# Supplementary Note: Sequential replacements in a 75-residue minibinder of a BLUF domain-containing protein

The target is the BLUF domain-containing protein from *Sphingomonas daechungensis*, possibly one domain of a longer sequence.

Target sequence: MQLTSVTYTSLARANLPQAELETIQELSRAQNRAADITGLLVFNGTHFLQVVEGPERAIQGLIDRLRQDPRHSGFEIRDQRKVVSRSFPDWQMELIQVAPSLFEAREAIVDCLPDTVSDVIHMRLLRMTELISTISFQN

Starting binder sequence: SESKEILERLIDEMIPALVKAKSEEEIDRIAEEFYAKADAVMAQVDADEAEDYRFDLRFYAQLVKQLKRLREEQQ

Structure prediction before any mutation:
Amino acid sequence: MQLTSVTYTSLARANLPQAELETIQELSRAQNRAADITGLLVFNGTHFLQVVEGPERAIQGLIDRLRQDPRHSGFEIRDQRKVVSRSFPDWQMELIQVAPSLFEAREAIVDCLPDTVSDVIHMRLLRMTELISTISFQN
Amino acid sequence: SESKEILERLIDEMIPALVKAKSEEEIDRIAEEFYAKADAVMAQVDADEAEDYRFDLRFYAQLVKQLKRLREEQQ
């Protein structure tokens, strides 16, 4: 089975309420389950970072919807590739919320990732989250 | 492996330099400098891993540029 993996980042809308984040997660889980999509959503208070994997047509449909979602802006695909296996086989959509502190963000991500995540994806998530936190709070 | 540890350290050294950079031209110069250093080690890792490291060495430079552009738009 041919799978597509996409990593994207975006800027969350200012003052996005916690209840809305929970709704996003719940709706995404239902939609992703129906579409055979698995993945991870990271939110640090200002930015979203998401990795999604699944059948190519399902992934493209998700990307089209994300581009039109007013809850964020600056949507940018950072990596798109064909893969032979899933990094998140049991996760329809997991939301990881991280503190702005660099130290706490590393531990939150390391402790949450399943063993099936490749070293490449693992380090990319850590470094992306650190960069987003560092630059977002740099004056 | 020792070669992978060297590549990981190169990326971790490059990232703070990218953050401190004052222009996109400087970001590009830093990325090329570290790519050249990493290329000397790439022959010692598996081909698939080398391709991933080559991608990542340019990826963080592009990400830093985009994040800085977005930060400027917020002001």
């Amino acid at each position: 089975m041919q799978l597509t993996s996409v990593t994207y980042t975006s800027l969350a809308r200012a003052n996005l309420p916690q209840a809305e984040l929970e709704t996003i997660q719940e709706l995404s889980r239902a939609q992703n389950r129906a579409a055979d999509i698995t993945g991870l959503l990271v939110f640090n208070g200002t930015h979203f970072l998401q990795v999604v994997e699944g059948p190519e047509r399902a992934i493209q449909g998700l990307i089209d919807r994300l581009r039109q979602d007013p809850r964020h802006s600056g949507f940018e695909i950072r990596d798109q590739r064909k893969v032979v296996s899933r990094s998140f086989p049991d996760w329809q959509m997991e939301l990881i919320q991280v503190a702005p502190s660099l130290f706490e963000a590393r531990e939150a991500i390391v402790d949450c990732l399943p063993d099936t995540v490749s070293d490449v994806i693992h380090m990319r998530l850590l470094r992306m989250t650190e960069l987003i936190s560092t630059i977002s709070f740099q004056n | 492996s020792e070669s992978k540890e060297i590549l990981e350290r190169l990326i971790d050294e490059m990232i703070p330099a990218l953050v401190k950079a004052k222009s996109e031209e400087e970001i590009d110069r830093i990325a090329e400098e570290f790519y050249a250093k990493a290329d000397a080690v790439m022959a010692q890792v598996d081909a698939d891993e080398a391709e991933d490291y080559r991608f990542d060495l340019r990826f963080y430079a592009q990400l830093v540029k985009q994040l800085k552009r977005l930060r400027e738009e917020q002001q």

All structures and outcomes below are computed by a structure prediction model, and none has been confirmed by experiment.

1. Step 1 starts from the starting design, the first running best. Swapping in p.Asp52Glu + p.Phe55Leu is predicted to leave the binder a weaker binder of the target. Both positions lie on binder helix 3. Asp52 forms a salt bridge with target Arg81 and packs against target Val120; Glu52 keeps the salt bridge but loses the packing. Phe55 packs on target Asp79 and Arg124, whereas Leu55 only grazes Arg81. Binder Tyr60 also loses its packing on target Leu131. A plausible reason is that leucine, smaller and not aromatic, covers less of this surface. The starting design is retained.

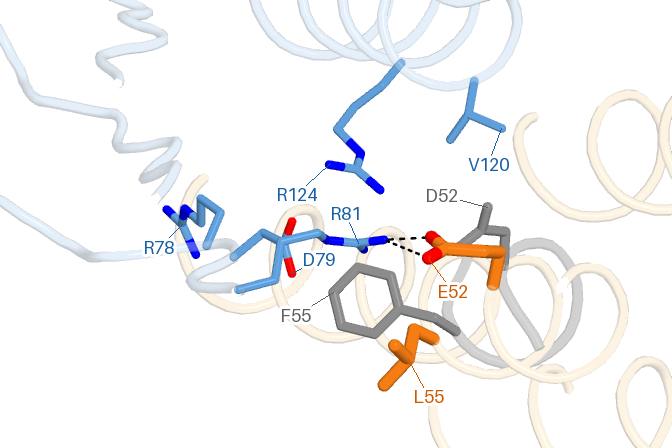
Close-up of p.Asp52Glu and p.Phe55Leu, with the old side chains in gray, the new ones in orange, and target residues Arg78, Asp79, Arg81, Val120 and Arg124 in blue. Each close-up shows one of several predicted models, with close polar atoms joined by dashes; the text counts only contacts that most of the models share.

2. Step 2 returns to the starting design. Against the running best, the p.Asp52Glu + p.Gln66Ser variant is predicted to win on affinity. Here Glu52 keeps its salt bridge with target Arg81 and its packing on Val120, and adds a salt bridge with target Arg124. Further along helix 3, Gln66 hydrogen-bonds to target Glu76 and packs on Glu76 and Arg78; Ser66 gives up the packing but hydrogen-bonds to both. Binder Leu67 loses packing on Leu131, and Arg71 loses a hydrogen bond to Gln138. The longer acidic side chain may serve two arginines better, though the two replacements are not separated. Both are carried forward.

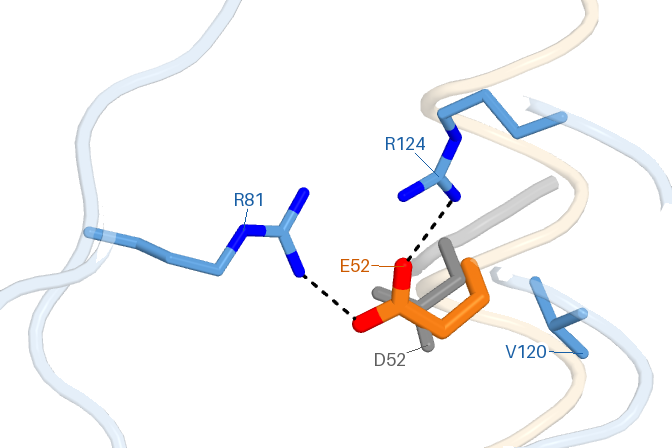
Close-up of p.Asp52Glu, with target residues Arg81, Val120 and Arg124.

3. Step 3 tests three helix 3 positions. Regarding the target, the p.Asp56Thr + p.Phe59Trp + p.Gln74Met variant is predicted to be a far worse binder than the running best. Asp56 forms a salt bridge with target Arg124, while Thr56 makes no lasting contact. Trp59 keeps the packing of Phe59 on target Arg78, Arg124 and Met128 and adds a side-chain hydrogen bond to the backbone of Arg78. Met74 packs on target Leu11, as Gln74 does. Glu52 also loses its salt bridge with Arg124. The likeliest reason is the loss of negative charge opposite Arg124, but the three replacements arrive together. None is kept.

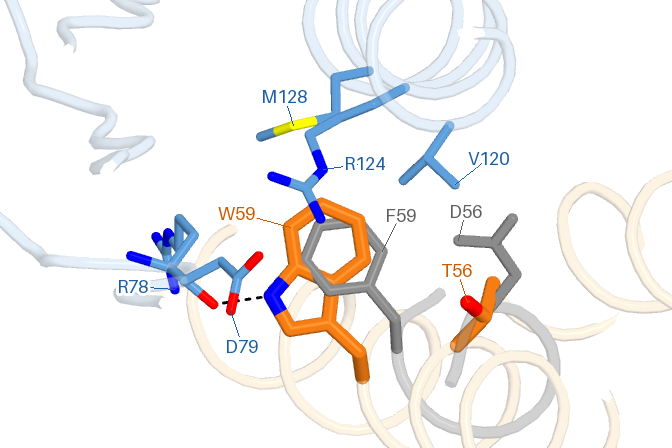
Close-up of p.Phe59Trp and p.Asp56Thr, with target residues Arg78, Asp79, Val120, Arg124 and Met128.

4. Step 4 is a single replacement near the end of helix 3. Swapping in p.Leu70Glu is predicted to leave the binder a stronger binder of the target. Leu70 makes only marginal contact with target His47. Glu70 packs on target Leu11 and His47 and hydrogen-bonds to His47. A polar, acidic side chain probably suits the histidine better than a purely hydrophobic one. Since nothing else changes, the predicted gain belongs to this replacement, which joins the running best.

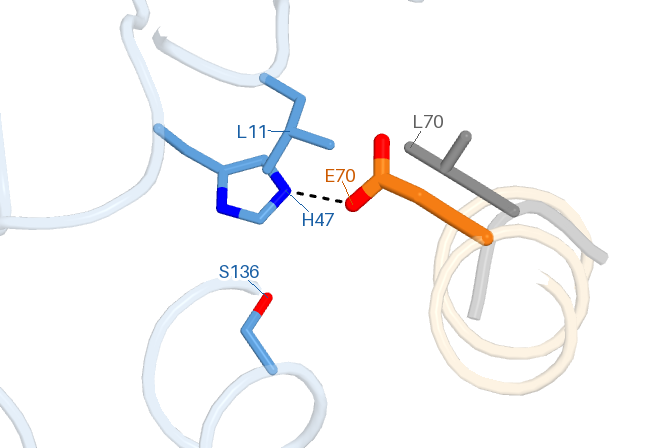
Close-up of p.Leu70Glu, with target residues Leu11, His47 and Ser136.

5. Step 5 combines one helix 1 position with two on helix 3. Against the running best, the p.Ile11Thr + p.Glu52Met + p.Glu70Pro variant is predicted to lose heavily on affinity. Thr11 still packs on target Arg127, as Ile11 does. Met52 packs on Arg81 and Val120 but cannot reproduce the salt bridges of Glu52 with Arg81 and Arg124. Pro70 loses every contact of Glu70 with Leu11 and His47, and the hydrogen bond from the Arg71 side chain to the backbone of target Ile135 disappears. Proline tends to disrupt helices, which may contribute, but the shares cannot be divided. The running best stands.

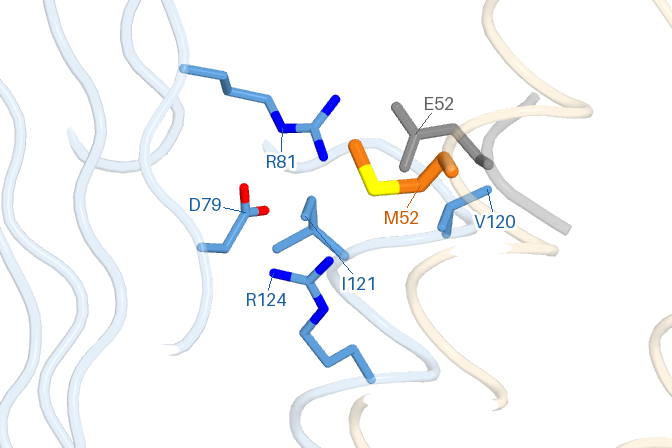
Close-up of p.Glu52Met, with target residues Asp79, Arg81, Val120, Ile121 and Arg124.

6. Step 6 covers helix 1 and the C-terminal loop. Regarding the target, the p.Asp12Asn + p.Val19Lys + p.Gln75Met variant is predicted to be a worse binder than the running best. Asp12 forms a salt bridge with target Arg127; Asn12 replaces it with a hydrogen bond. Val19 lightly touches target Leu131 and Thr134, whereas Lys19 packs on Leu131 and Ile135 and hydrogen-bonds to Thr134. Met75 brushes Asn139, where Gln75 touches nothing. Tyr60 loses packing on Leu131, while Leu67 gains it. With contacts both gained and lost, the interface does not explain the result. The variant is dropped.

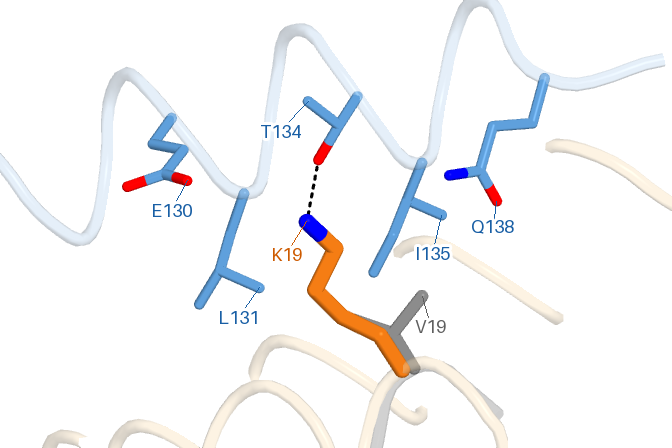
Close-up of p.Val19Lys, with target residues Glu130, Leu131, Thr134, Ile135 and Gln138.

7. Step 7 reverses a charge on helix 1 and revisits position 66. Swapping in p.Glu8Lys + p.Ser66Gln is predicted to leave the binder a weaker binder of the target. Glu8 holds target Arg127 through a salt bridge and a hydrogen bond from its own backbone. Lys8 keeps the backbone bond but directs its salt bridge to target Asp119 instead. Gln66 packs on Arg78 without the hydrogen bonds of Ser66 to Glu76 and Arg78. Placing a positive charge near Arg127 is probably unfavorable, although the share of each replacement is unknown. Neither is adopted.

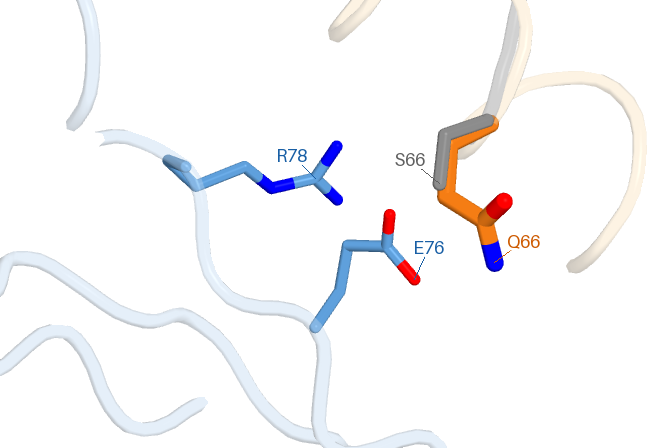
Close-up of p.Ser66Gln, with target residues Glu76 and Arg78.

8. Step 8 trims one side chain on helix 1. Against the running best, the p.Ile15Val variant is predicted to tie on affinity. Ile15 packs on target Arg127 and Leu131; Val15 keeps only Leu131. Binder Leu67 gains packing on Leu131. Valine is slightly smaller but still hydrophobic, which may be why the change is tolerated. With no clear advantage, Ile15 stays.

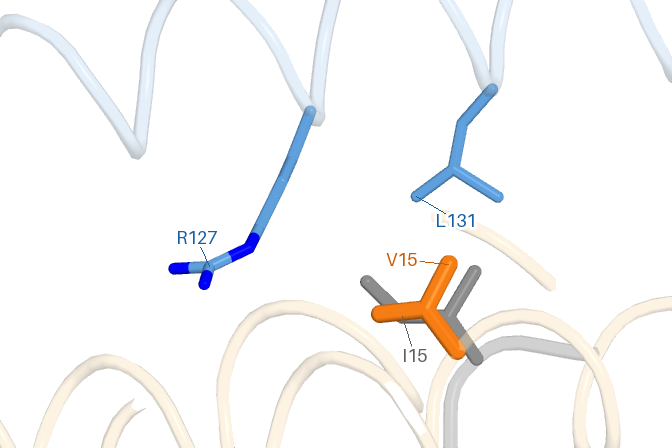
Close-up of p.Ile15Val, with target residues Arg127 and Leu131.

9. Step 9 places two replacements on helix 1 and one on helix 3. Regarding the target, the p.Ile11Val + p.Asp12Pro + p.Asp56Phe variant is predicted to be a far worse binder than the running best. Before the change, Ile11 packs on target Arg127, Asp12 forms a salt bridge with Arg127, and Asp56 forms one with Arg124. The model does not settle on a reliable placement for the variant, so its new contacts cannot be read and no cause can be assigned from them. The running best is unchanged.

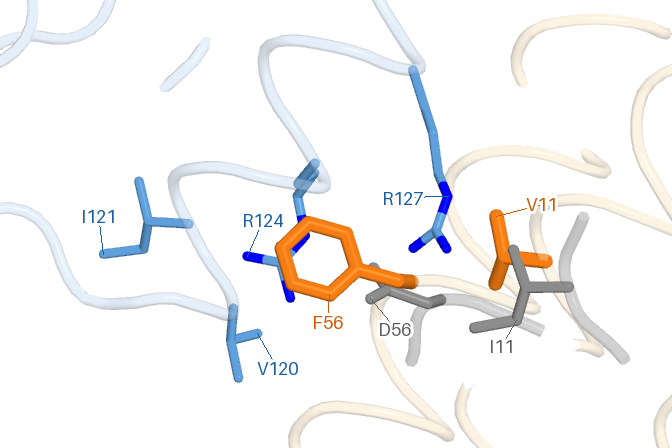
Close-up of p.Asp56Phe and p.Ile11Val, with the variant laid onto the earlier design's pose and target residues Val120, Ile121, Arg124 and Arg127.

10. Step 10 enlarges or alters three side chains. Swapping in p.Val19Ile + p.Ser66Arg + p.Lys68Ile is predicted to leave the binder a weaker binder of the target. Ile19 packs on target Leu131 and Thr134, which Val19 only skims. Arg66 trades the hydrogen bonds of Ser66 to Glu76 and Arg78 for a salt bridge with Glu76, packing on Gly74 and Arg78, and a side-chain hydrogen bond to the Gly74 backbone. Position 68 merely skirts Ile135 in either form. Glu70 loses packing on His47. The contacts, more numerous at two of the positions, do not account for the loss. The variant is set aside.

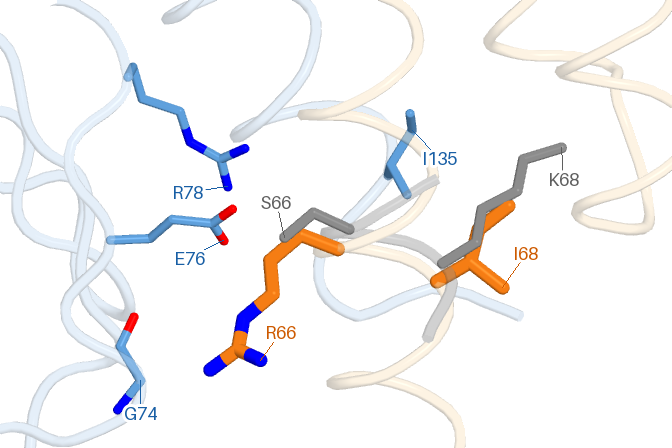
Close-up of p.Ser66Arg and p.Lys68Ile, with target residues Gly74, Glu76, Arg78 and Ile135.

11. Step 11 tests position 56 alone. Against the running best, the p.Asp56Phe variant is predicted to lose heavily on affinity. Asp56 forms a salt bridge with target Arg124. Phe56 packs on Met123, Arg124 and Arg127, so it touches more residues but has no charge to offer. The backbone hydrogen bond from Glu8 to Arg127 is also lost. The likely reason is that an acid opposite Arg124 is worth more than added aromatic packing. Asp56 remains.

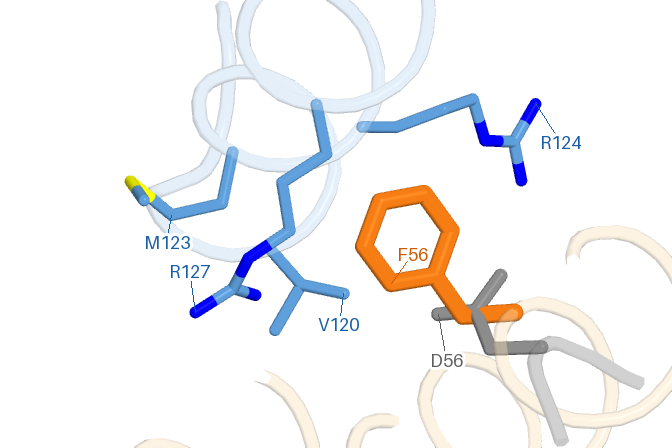
Close-up of p.Asp56Phe, with target residues Val120, Met123, Arg124 and Arg127.

12. Step 12 returns to position 55 and adds a change in the terminal loop. Regarding the target, the p.Phe55Ile + p.Gln75Glu variant is predicted to be a far worse binder than the running best. Phe55 packs on target Asp79 and Arg124; Ile55 has only a faint contact with Arg81. Residue 75 meets no target residue before or after. The side-chain hydrogen bond from Arg71 to the Ile135 backbone is lost, while Leu67 gains packing on His47. As with leucine in step 1, the smaller aliphatic side chain probably fills the site poorly. Phe55 is kept.

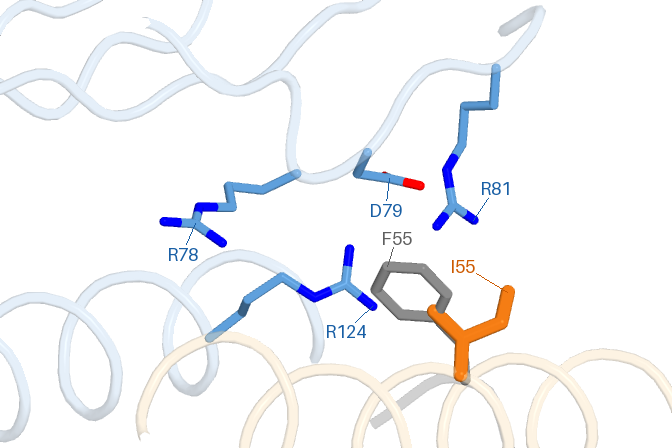
Close-up of p.Phe55Ile, with target residues Arg78, Asp79, Arg81 and Arg124.

13. Step 13 isolates position 12 on helix 1. Swapping in p.Asp12Ser is predicted to leave the binder an equally good binder of the target. Asp12 forms a salt bridge with target Arg127, and Ser12 hydrogen-bonds to the same residue. Phe59 gains packing on Arg124. The polar contact that remains may be sufficient, since Glu8 still pairs with Arg127. The running best keeps Asp12.

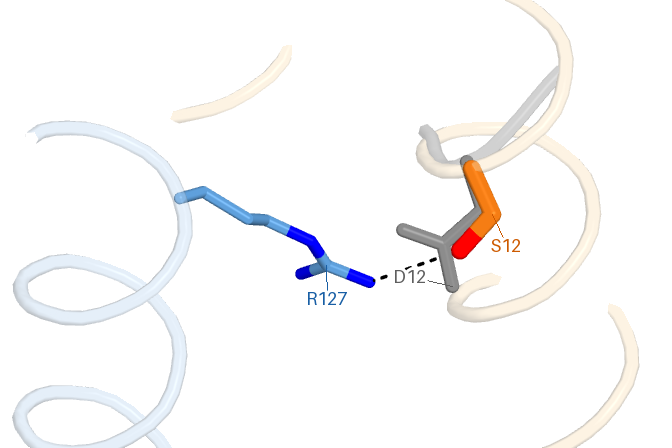
Close-up of p.Asp12Ser, with target residue Arg127.

14. Step 14 changes one helix 1 and two helix 3 positions. Against the running best, the p.Ile11Ala + p.Glu52Pro + p.Phe55Trp variant is predicted to lose heavily on affinity. Ala11 scarcely reaches target Arg127. Pro52 packs on Val120 but loses both salt bridges, with Arg81 and Arg124. Trp55 comes near Arg78, Asp79, Arg81 and Arg124 without settling firmly on any of them. Phe59 and Tyr60 gain packing on Arg124, yet the prediction is still much worse. Loss of the acid at 52 is a reasonable partial explanation, with no way to apportion the effect. All three replacements are discarded.

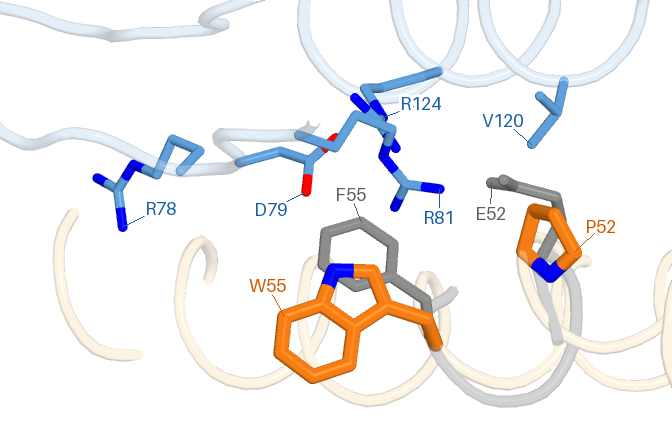
Close-up of p.Phe55Trp and p.Glu52Pro, with target residues Arg78, Asp79, Arg81, Val120 and Arg124.

15. Step 15 alters three helix 3 positions. Regarding the target, the p.Glu52Ile + p.Leu63Met + p.Leu67Gly variant is predicted to be a far worse binder than the running best. Ile52 retains packing on Val120 but no salt bridge. Met63 packs on target Arg78 and Leu131, losing Met128. Leu67 packs on target Ile132 and Ile135; Gly67 hardly meets Ile135. Phe55 loses packing on Arg124, and Glu70 loses packing on His47. Glycine has no side chain to fill the hydrophobic site, a probable contributor alongside the missing charge at 52. The running best persists.

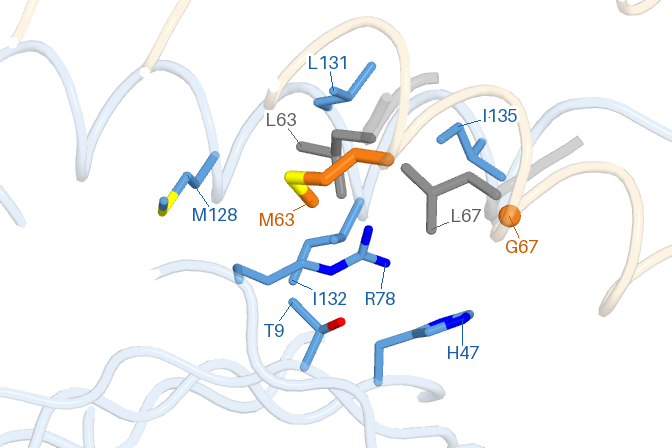
Close-up of p.Leu63Met and p.Leu67Gly, with target residues Thr9, His47, Arg78, Met128, Leu131, Ile132 and Ile135.

16. Step 16 takes a smaller cut at position 67. Swapping in p.Leu67Ala + p.Gln75Tyr is predicted to leave the binder a far weaker binder of the target. Ala67 still packs on target Ile135 but loses Ile132, although Leu63 gains packing there. Residue 75 has no lasting target contact in either form. The shorter alanine probably leaves the hydrophobic site underfilled, with some doubt because Tyr75 comes with it. Leu67 stays.

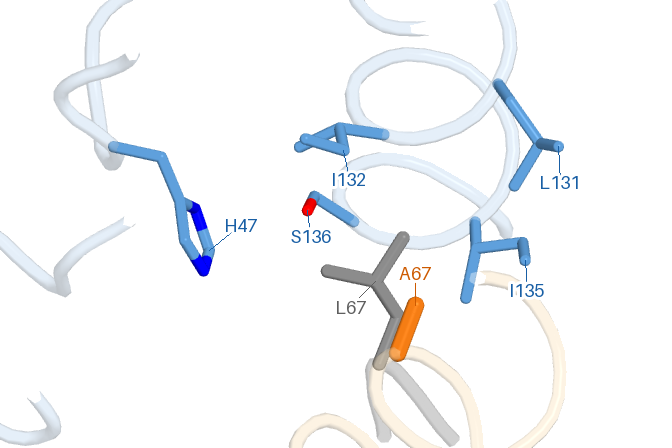
Close-up of p.Leu67Ala, with target residues His47, Leu131, Ile132, Ile135 and Ser136.

17. Step 17 exchanges an acid for an aromatic and an aromatic for an acid. Against the running best, the p.Glu52Trp + p.Tyr60Asp variant is predicted to lose heavily on affinity. Trp52 packs on target Arg81, Val120, Ile121 and Arg124 but forms no salt bridge. Tyr60 packs on Arg127 and Leu131; Asp60 packs on and forms a salt bridge with Arg127, losing Leu131. Meanwhile, Glu8 and Asp12 lose their salt bridges with Arg127. A small charged side chain is probably a poor match for Leu131, but both replacements may matter. Neither is carried forward.

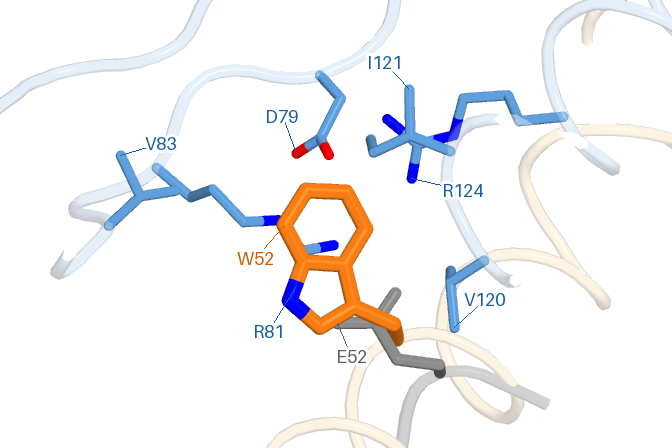
Close-up of p.Glu52Trp, with target residues Asp79, Arg81, Val83, Val120, Ile121 and Arg124.

18. Step 18 changes both helix 1 acids that face target Arg127. Regarding the target, the p.Glu8His + p.Asp12Tyr + p.Lys68Arg variant is predicted to be a far worse binder than the running best. His8 packs on Met123, without either of Glu8's bonds to Arg127. Tyr12 packs on Arg127 but has no salt bridge. Arg68 makes the same slight contact with Ile135 as Lys68. Ile11 shifts its packing from Arg127 to Met123. Arg127 now lacks both acidic partners, a plausible reason for the loss. The earlier residues are retained.

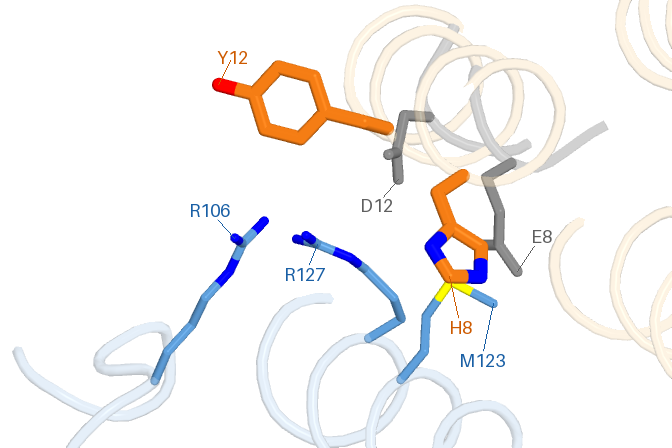
Close-up of p.Glu8His and p.Asp12Tyr, with target residues Arg106, Met123 and Arg127.

19. Step 19 changes three helix 3 positions. Swapping in p.Phe59Glu + p.Tyr60Phe + p.Gln74Arg is predicted to leave the binder a stronger binder of the target. Phe59 packs on target Arg78 and Met128; Glu59 gives up Met128 but packs on and forms a salt bridge with Arg78. Phe60 keeps Tyr60's packing on Arg127 and Leu131 and adds Arg124 and Met128. Arg74 makes slight contact with Leu11 and Ser136. The new charge pairing with Arg78 probably helps, but the three replacements are not separated. All enter the running best.

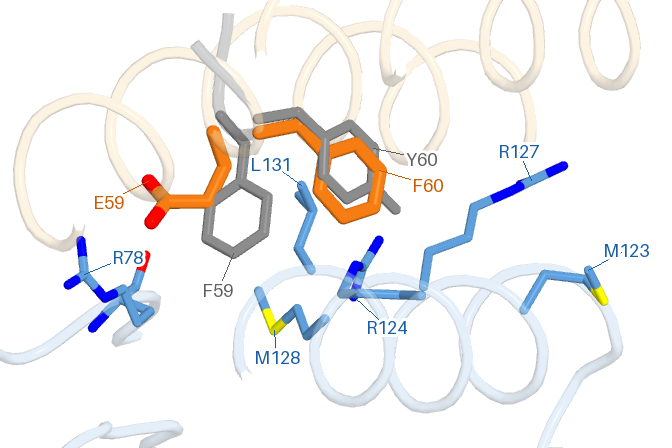
Close-up of p.Tyr60Phe and p.Phe59Glu, with target residues Arg78, Met123, Arg124, Arg127, Met128 and Leu131.

The step 19 variant is the overall best, predicted to bind far better than the starting design. It carries p.Asp52Glu + p.Phe59Glu + p.Tyr60Phe + p.Gln66Ser + p.Leu70Glu + p.Gln74Arg.

Final binder sequence: SESKEILERLIDEMIPALVKAKSEEEIDRIAEEFYAKADAVMAQVDADEAEEYRFDLREFAQLVKSLKREREERQ

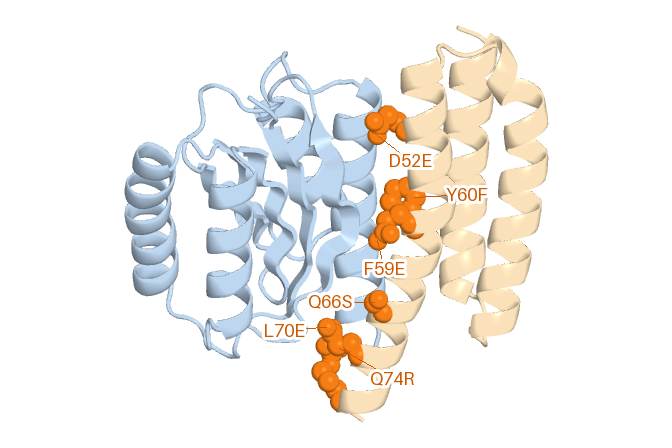
The whole final complex, with the target in pale blue, the binder in pale orange, and the side chains that differ from the starting design as orange spheres.

Overall, the predictions favor a binder that sets acids against this target's arginines and hydrophobic side chains against its Leu131, Ile132 and Ile135. Asp56, facing Arg124, has the clearest support, because replacing it alone with phenylalanine is costly. Glu52, facing Arg81 and Arg124, fits the same pattern: methionine, proline, isoleucine and tryptophan all appear there in much weaker variants, though always in company. Glu8 is the better-supported partner for Arg127, while Asp12 can become serine at no clear cost. Glu59 opposite Arg78 belongs to a favorable combination.

Position 55 favors phenylalanine over leucine, isoleucine or tryptophan, and position 60 an aromatic over aspartate, with phenylalanine in the best design. Leu67 appears to need its bulk, whereas Ile15 tolerates valine. Glu70, near His47 and Leu11, is supported by a replacement made alone. Ser66, bonded to Glu76 and Arg78, is favored over glutamine or arginine only within combinations. The predictions advise against removing acids that face arginines, shrinking Phe55 or Leu67, and placing proline within the helices. They also caution that added contacts alone, as with Phe56, need not improve a design.